# Mutating a nanobody against elongation factor Ts

The starting design was a nanobody modelled against bacterial elongation factor Ts, with its framework and CDR loops lying across a patch of helices and loops. Every structure here was computed, and every verdict on binding came from a prediction rather than a measurement.

Target sequence: MARTDEFKTLVNNIAMQIAAMSPRYVRREDIPESVIAHEREVFRAQALEEGKPEAVVDRIVEGRIEKFYQEACLLEQAFIRDEERTVDDIIKDAITRTGENMLVRRFARFQLGESLEA

Starting nanobody: EVQLVESGGGQVETGGSLRLSCQASGSFSDINNVAWFRQRPGKEREFVATIGIRDGDTTYGSSVKGRFTISRDNAKSTVYLQMNSLKPEDTAVYYCYALRYKSGSWGQGTQVTVSS

Here is the predicted structure of the unmutated complex.
Amino acid sequence: MARTDEFKTLVNNIAMQIAAMSPRYVRREDIPESVIAHEREVFRAQALEEGKPEAVVDRIVEGRIEKFYQEACLLEQAFIRDEERTVDDIIKDAITRTGENMLVRRFARFQLGESLEA
Amino acid sequence: EVQLVESGGGQVETGGSLRLSCQASGSFSDINNVAWFRQRPGKEREFVATIGIRDGDTTYGSSVKGRFTISRDNAKSTVYLQMNSLKPEDTAVYYCYALRYKSGSWGQGTQVTVSS
């Protein structure tokens, strides 16, 4: 009974996160390599146009790639109802409390897929 | 850290209109989305609308779709919420929210009161 209510709350929170923060992927491993390569090229070109020394360009690009992950990946976003935690932290807590790992992860993938097709 | 300031709230009659503003300190350049939420009396905060800062894509909550319009002016680091055909059920404190990397920020809120 309590586990079902917690699951419904989690489902509503994930749906709200996706609607409000527009992630494109569930996790960073889901991003096609071609997309990452393209973002890296863009960030490198921008850093060089800004006049950054080549000695630091790679560090700058990797920092910008990390920020891209945190924007684009649902699990890496700060959770809108508790910004000290990521969505991943919230899901892991829910899995620990309910024991329903596969259902929660499948719901997150399904919900994101519906959002992107709309 | 981004700081957000809402403005434009007030009292309006049913059927009226208001335009809310959310102004961000500093640049929008690192912000992915800005969203509006509202908290009706005795309720949890609920999603109202969001706009992607770079692409301009919008999404609306079902209770406001067709009546509210979210927009952005990146030059002013400002997001707007145009609220038309207001109903008493729209009475709430309206908050804007922005995510910058791994840090999210809420505005202080602005009260909207819709009288019968």

Numbering is sequential along each chain, without an antibody scheme. The binder's Phe37 and Phe47 covered a hydrophobic stretch formed by the target's Met16, Ala19, Ala20 and Ile80, while its Tyr97 and Leu99 met the target's Met21. Salt bridges joined binder Glu44 to target Arg81 and binder Arg54 to target Glu71. Each mutant was built on the incumbent, the best design up to that point, and compared with it.

## T59M, Y97E and L99N

With T59M, Y97E and L99N, predicted affinity worsened. Binder Tyr97 had packed on the target's Met21, Ile80 and Glu83, and Leu99 on Met21, Gln77 and Ala78, while Thr59 only grazed target Ala19. The mutant could not be placed confidently. Putting polar groups against a largely nonpolar patch may have been costly, but the three mutations could not be separated.

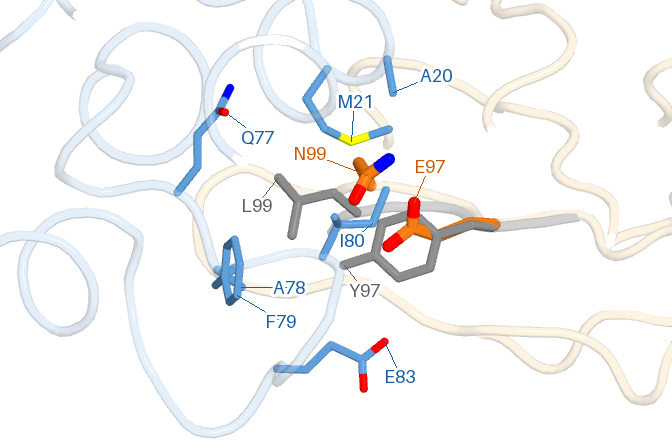
Y97E and L99N laid onto the earlier pose near target Met21, Ile80 and Glu83, with old side chains gray, new ones orange and target residues blue. Only one of the repeated predictions is pictured each time, with dashes for its possible hydrogen bonds; the discussion ignores those that don't recur across predictions.

## Y97K

The Y97K mutant was predicted to bind more weakly than the incumbent, and it had no reliable pose. Lysine could in principle have paired with the target's Glu83, but it probably made a poor substitute for a flat ring against Met21 and Ile80.

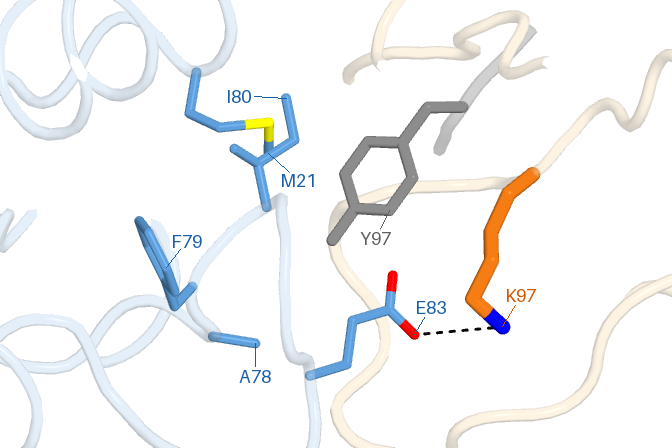
Y97K beside target Met21, Ile80 and Glu83.

## L99T and S105F

Carrying L99T and S105F, the nanobody was expected to associate less readily. Threonine shortened the side chain facing the target's Met21, Gln77 and Ala78, and phenylalanine added bulk where serine had just brushed target Glu83. With no dependable pose, either could have been responsible.

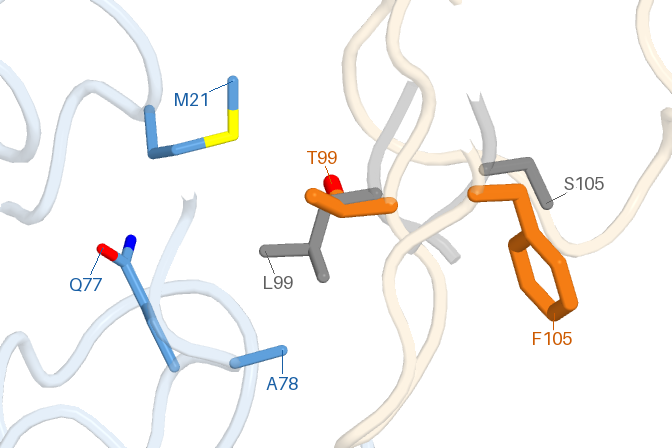
L99T and S105F, with target Met21, Gln77 and Ala78.

## G104K

G104K appeared detrimental to predicted binding. Binder Gly104 had lain at the edge of the target's Glu83, yet adding a complementary charge left the pose uncertain. The loop may have needed glycine's small size or backbone freedom.

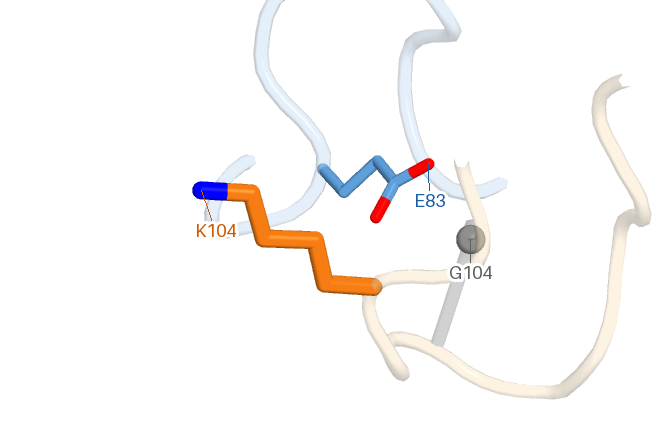
G104K near target Glu83.

## N33I, A35Q and Y101S

N33I, A35Q and Y101S together made a looser predicted partner, with no convincing pose. Isoleucine could not reproduce binder Asn33's hydrogen bond to target Ser22, glutamine enlarged a residue close to the target's Ala20 and Met21, and serine removed the ring lying on target Lys67. None was isolated, so the starting design stayed the incumbent.

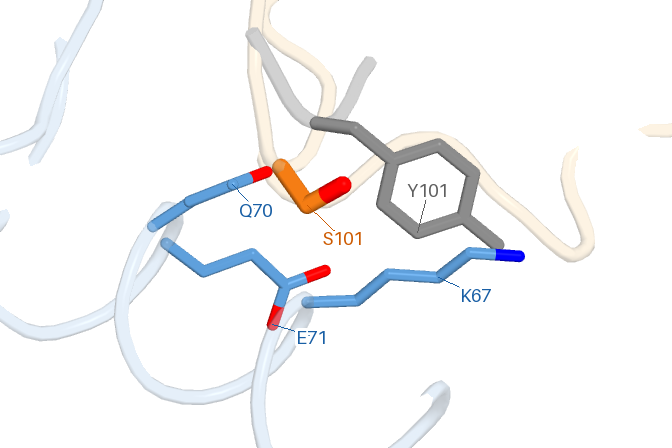
Y101S laid onto the earlier pose, with target Lys67, Gln70 and Glu71.

## D30S, N33R and L99Q

With D30S, N33R and L99Q, predicted affinity improved. Binder Arg33 kept the packing on target Met21 but lost the hydrogen bond to Ser22. Gln99 also stayed on Met21, giving up the target's Gln77 and Ala78. Ser30 made no steady contact, whereas aspartate had grazed target Glu71, and binder Trp106 gained a backbone hydrogen bond with target Glu83.

Removing an acid near Glu71 may have eased repulsion, and both arginine and glutamine have methylene groups that can lie against methionine. No single mutation could be credited, and all three were carried forward.

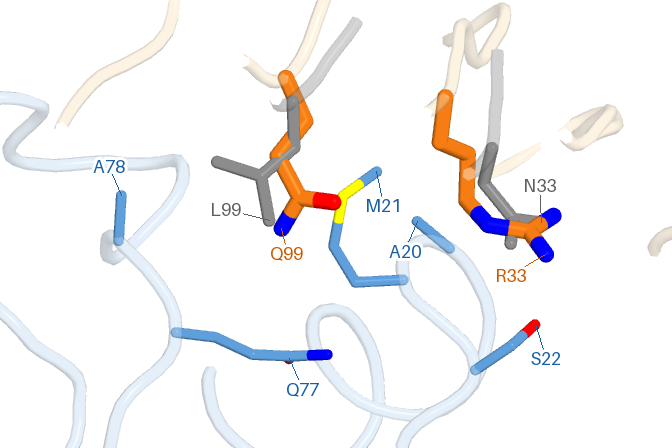
L99Q and N33R around target Met21, Ser22, Gln77 and Ala78.

## T59I

The T59I mutant's predicted binding was far weaker than the incumbent's, and no trustworthy pose emerged. Binder Thr59 had only skimmed the target's Ser22, so the contacts did not explain a loss this large.

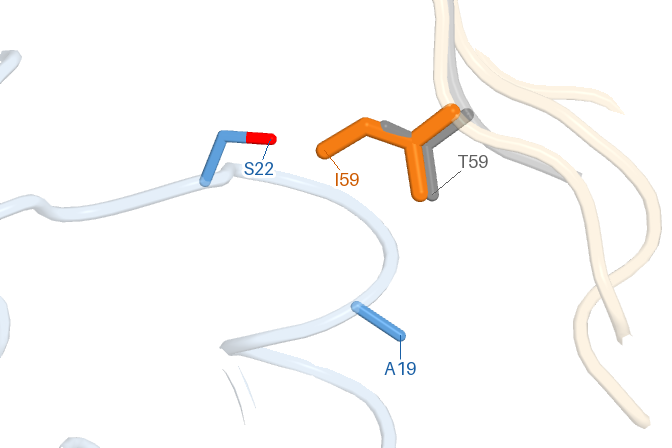
T59I near target Ala19 and Ser22.

## Y101R

The Y101R mutant was expected to associate less readily than the incumbent. Binder Tyr101 had rested on the target's Lys67, and the mutant could not be positioned with confidence. Repulsion between arginine and that lysine was a plausible cause.

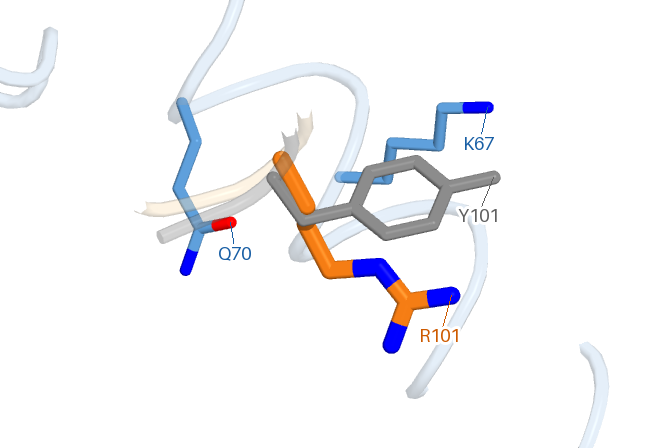
Y101R beside target Lys67 and Gln70.

## Y101K and S103D

Y101K with S103D appeared harmful to predicted binding and left the pose unresolved. Lysine again put a positive charge where the binder met target Lys67, while aspartate replaced a serine that lightly touched the target's Ala78 and Glu83. Either could have introduced repulsion.

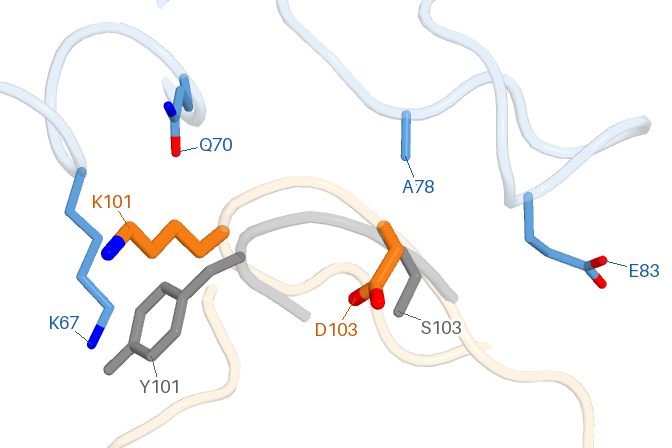
Y101K and S103D, with target Lys67, Gln70, Ala78 and Glu83.

## S103D

S103D alone made an essentially unchanged predicted partner. Aspartate brushed the target's Ala78 and Glu83 as serine had, although binder Trp106 lost its backbone hydrogen bond with Glu83. This tolerance pointed to Y101K as the likelier problem in the preceding pair. S103D was not kept.

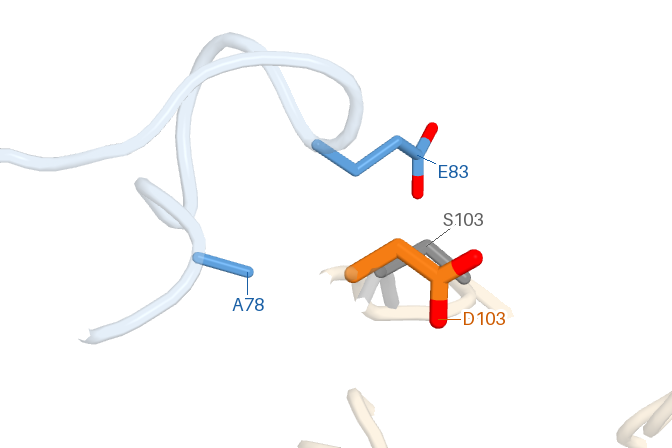
S103D near target Ala78 and Glu83.

## R54K

With R54K, predicted affinity was maintained. Binder Arg54 had formed a salt bridge with the target's Glu71, and lysine made no lasting contact. The bridge evidently contributed little, as is common when charges are exposed to water. The incumbent stayed.

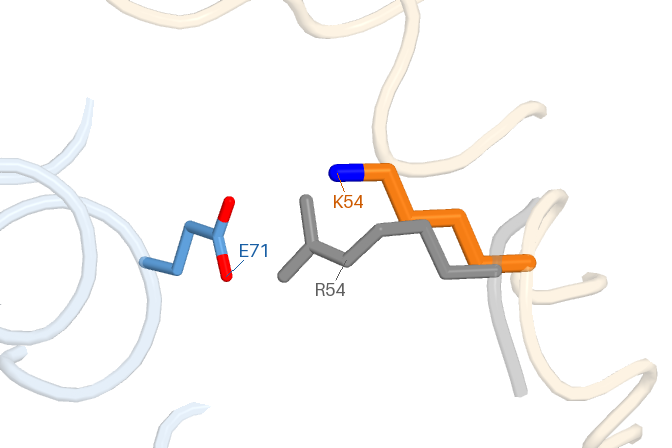
R54K with target Glu71.

## Y101A

The Y101A mutant was predicted to bind far more strongly than the incumbent, and it took its place. Alanine still packed on the target's Lys67 and now also on Gln70. Binder Arg33 added packing on target Ser22, while Trp106 lost its backbone hydrogen bond with target Glu83.

A methyl group probably let CDR3 settle against this helix better than a bulky ring or a long, charged chain. Serine, also small, had fared poorly, but it was polar and had come with two other mutations.

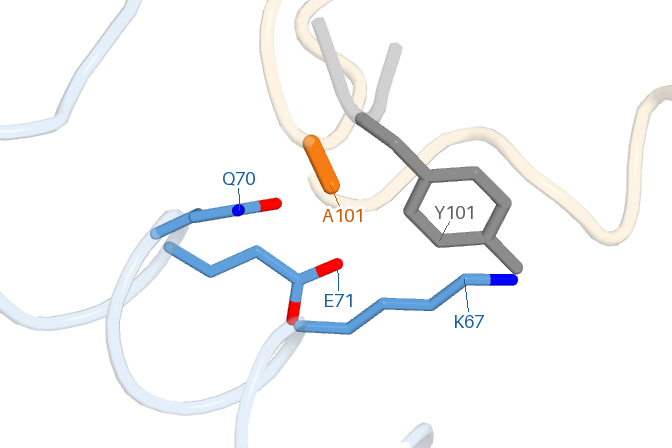
Y101A against target Lys67, Gln70 and Glu71.

## R54K and S103Y

With R54K and S103Y, the nanobody was expected to associate more readily, and both were carried forward. Binder Lys54 gave up the salt bridge to target Glu71 and sat near the like charge of Lys67, while Tyr103 only grazed target Ala78. Neither contact explained a gain.

The more telling changes were elsewhere in CDR3. Binder Gln99 now packed on target Glu71, Ala101 traded its packing on Gln70 for a backbone hydrogen bond with Glu71, and Lys102 gained one with Gln70. The loop may have seated better on the helix. R54K had been neutral before Ala101 was present, which hinted at a role for S103Y without isolating it.

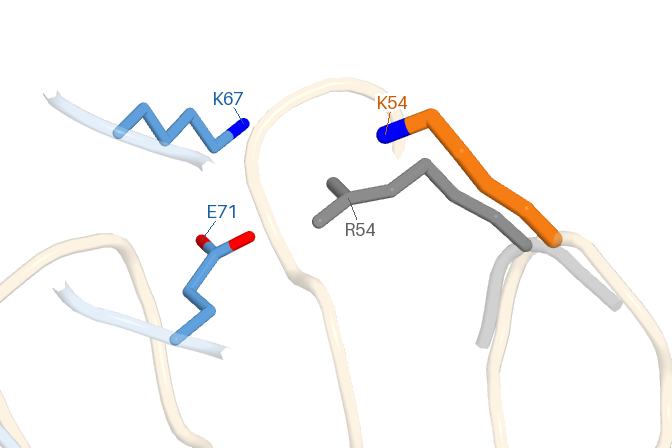
R54K near target Lys67 and Glu71.

## R33K, T50V and Y97F

R33K, T50V and Y97F together appeared severely detrimental to predicted binding, leaving no credible pose. Conservative as they looked, they changed the group lying on the target's Met21 and Ser22, removed the hydroxyl with which binder Thr50 could bond to target Ala20's backbone, and stripped the hydroxyl from the ring on Met21 and Ile80. Their separate costs were unknown.

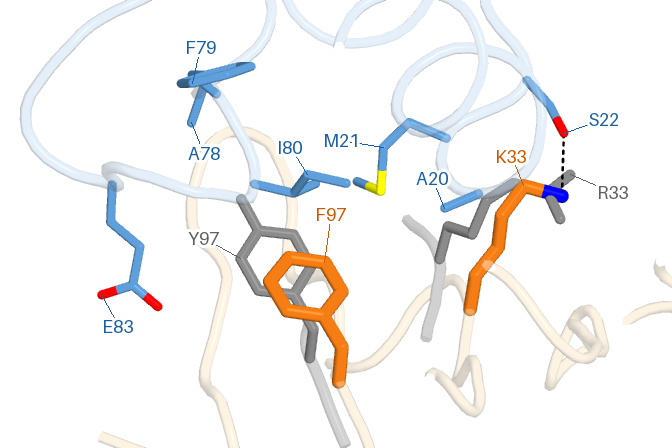
Y97F and R33K around target Met21, Ser22 and Ile80.

## N32F, R33N and Q99F

N32F, R33N and Q99F made a much looser predicted partner that could not be reliably placed. Binder Asn32 and Gln99 had both packed on target Glu71, so the rings may have crowded that acid or denied it polar neighbours. Restoring Asn33 also shortened the side chain over the target's Met21 and Ser22.

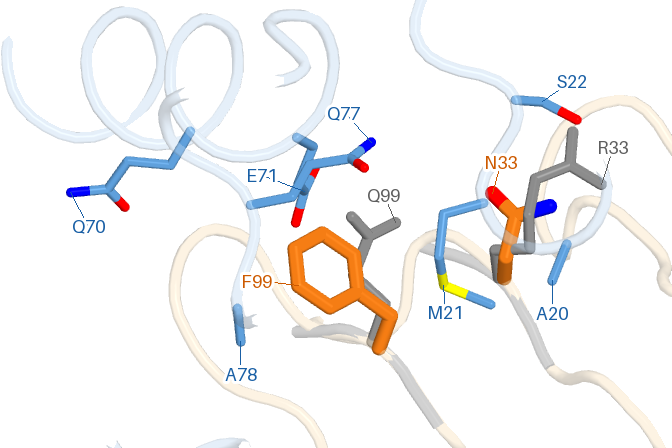
Q99F and R33N laid onto the earlier pose, with target Met21, Ser22 and Glu71.

## Y97H and G104E

With Y97H and G104E, predicted affinity worsened sharply and the pose became uncertain. Histidine offered a smaller, more polar ring to the target's Met21 and Ile80, and glutamate replaced the glycine near Ala78 and Glu83. Since lysine had also hurt at binder position 104, losing glycine may have mattered more than the charge.

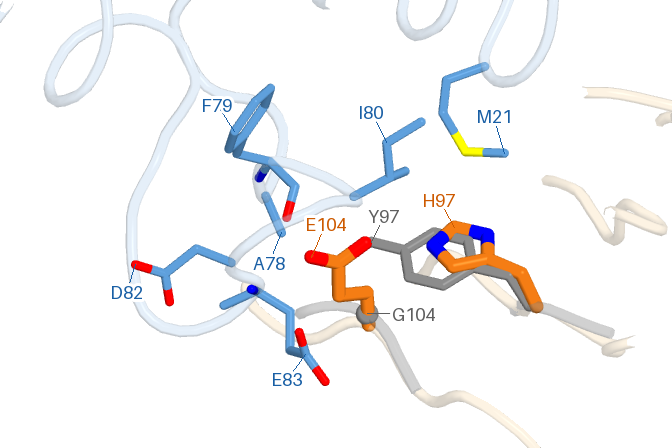
Y97H and G104E laid onto the earlier pose near target Met21, Ile80 and Glu83.

## Y97W and Q99A

The mutant with Y97W and Q99A was predicted to bind far more weakly, with no secure pose. Tryptophan may have been too large for the space by the target's Met21 and Ile80, and alanine too short to span Met21 and Glu71 as glutamine had. The pair did not distinguish these possibilities.

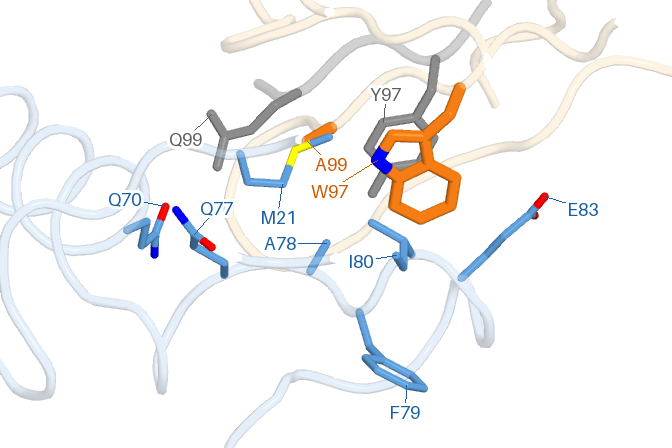
Y97W and Q99A, with target Met21, Gln70 and Ile80.

## T50I

The T50I mutant was expected to associate far less readily, and it lacked a dependable pose. Binder Thr50 had both packed on target Ala20 and hydrogen-bonded to its backbone. Isoleucine, like the earlier valine, had no hydroxyl, so it probably left that backbone without a partner, and its extra bulk may have added to the cost.

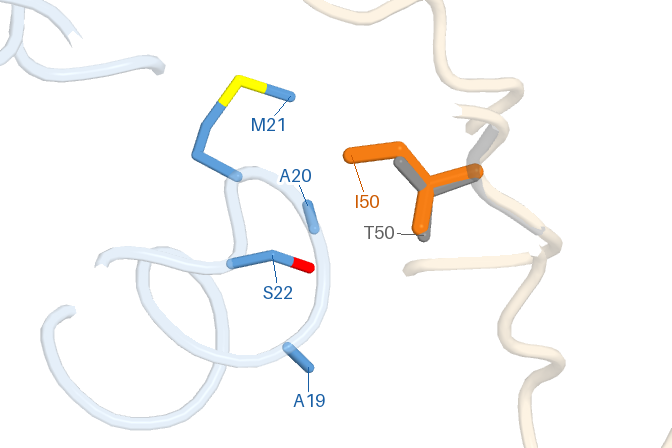
T50I laid onto the earlier pose, beside target Ala19, Ala20, Met21 and Ser22.

## R33E, Y97V and G104D

R33E, Y97V and G104D appeared highly detrimental to predicted binding, and no pose could be trusted. They reversed the charge over the target's Met21 and Ser22, removed the ring from Met21 and Ile80, and put an acid in place of glycine near Glu83. Any of these could have contributed.

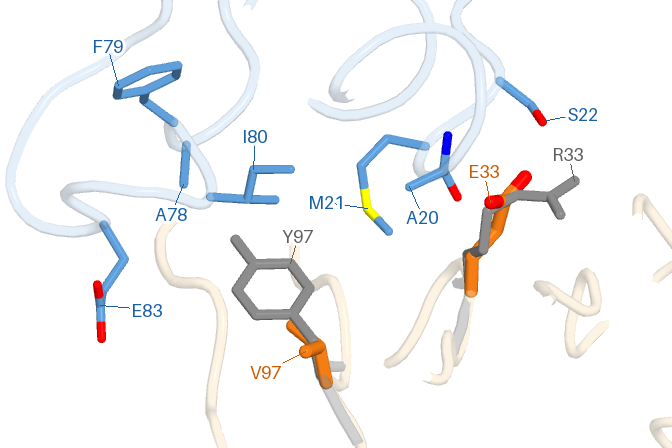
Y97V and R33E laid onto the earlier pose, with target Met21, Ser22 and Ile80.

## The final design

The best design carried D30S, N33R, R54K, L99Q, Y101A and S103Y. It had a confidently modelled interface and was predicted to bind far better than the start. In this complex, binder Ser30 also made a backbone hydrogen bond with target Lys67.

Final nanobody: EVQLVESGGGQVETGGSLRLSCQASGSFSSINRVAWFRQRPGKEREFVATIGIKDGDTTYGSSVKGRFTISRDNAKSTVYLQMNSLKPEDTAVYYCYAQRAKYGSWGQGTQVTVSS

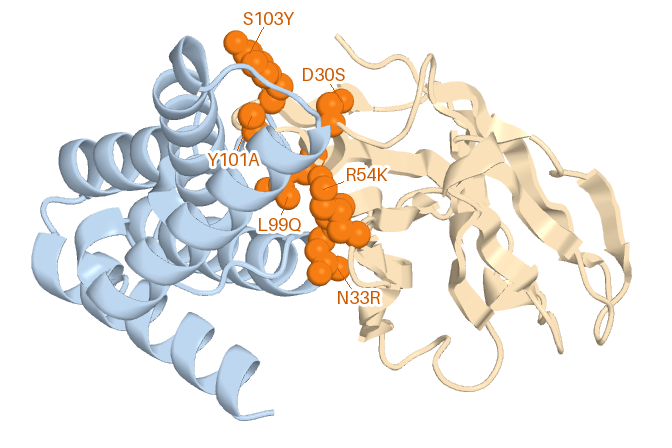
The final complex, with the target pale blue, the binder pale orange and side chains that differ from the start as orange spheres.

## What this target wants

The predictions favored hydrophobic cover for the target's Met16, Ala19, Ala20, Met21 and Ile80, supplied by the binder's Phe37, Phe47, Tyr97 and Trp106, with Glu44 and Arg45 holding target Arg81. Of these, only Tyr97 was mutated. Every mutant replacing it fared worse, although only lysine was tested alone. The models also favored Thr50, probably for its hydroxyl against target Ala20's backbone, and the long polar chains of Arg33 and Gln99 over target Met21, which arrived together with Ser30.

Against the helix bearing the target's Lys67, Gln70 and Glu71, the clearest preference was for alanine at binder position 101, with CDR3 close enough for backbone hydrogen bonds. Binder position 103 tolerated varied side chains, and the salt bridge from position 54 was dispensable. The predictions argued against bulk or positive charge at 101, purely hydrophobic side chains at 50 and 59, and charged replacements for Gly104.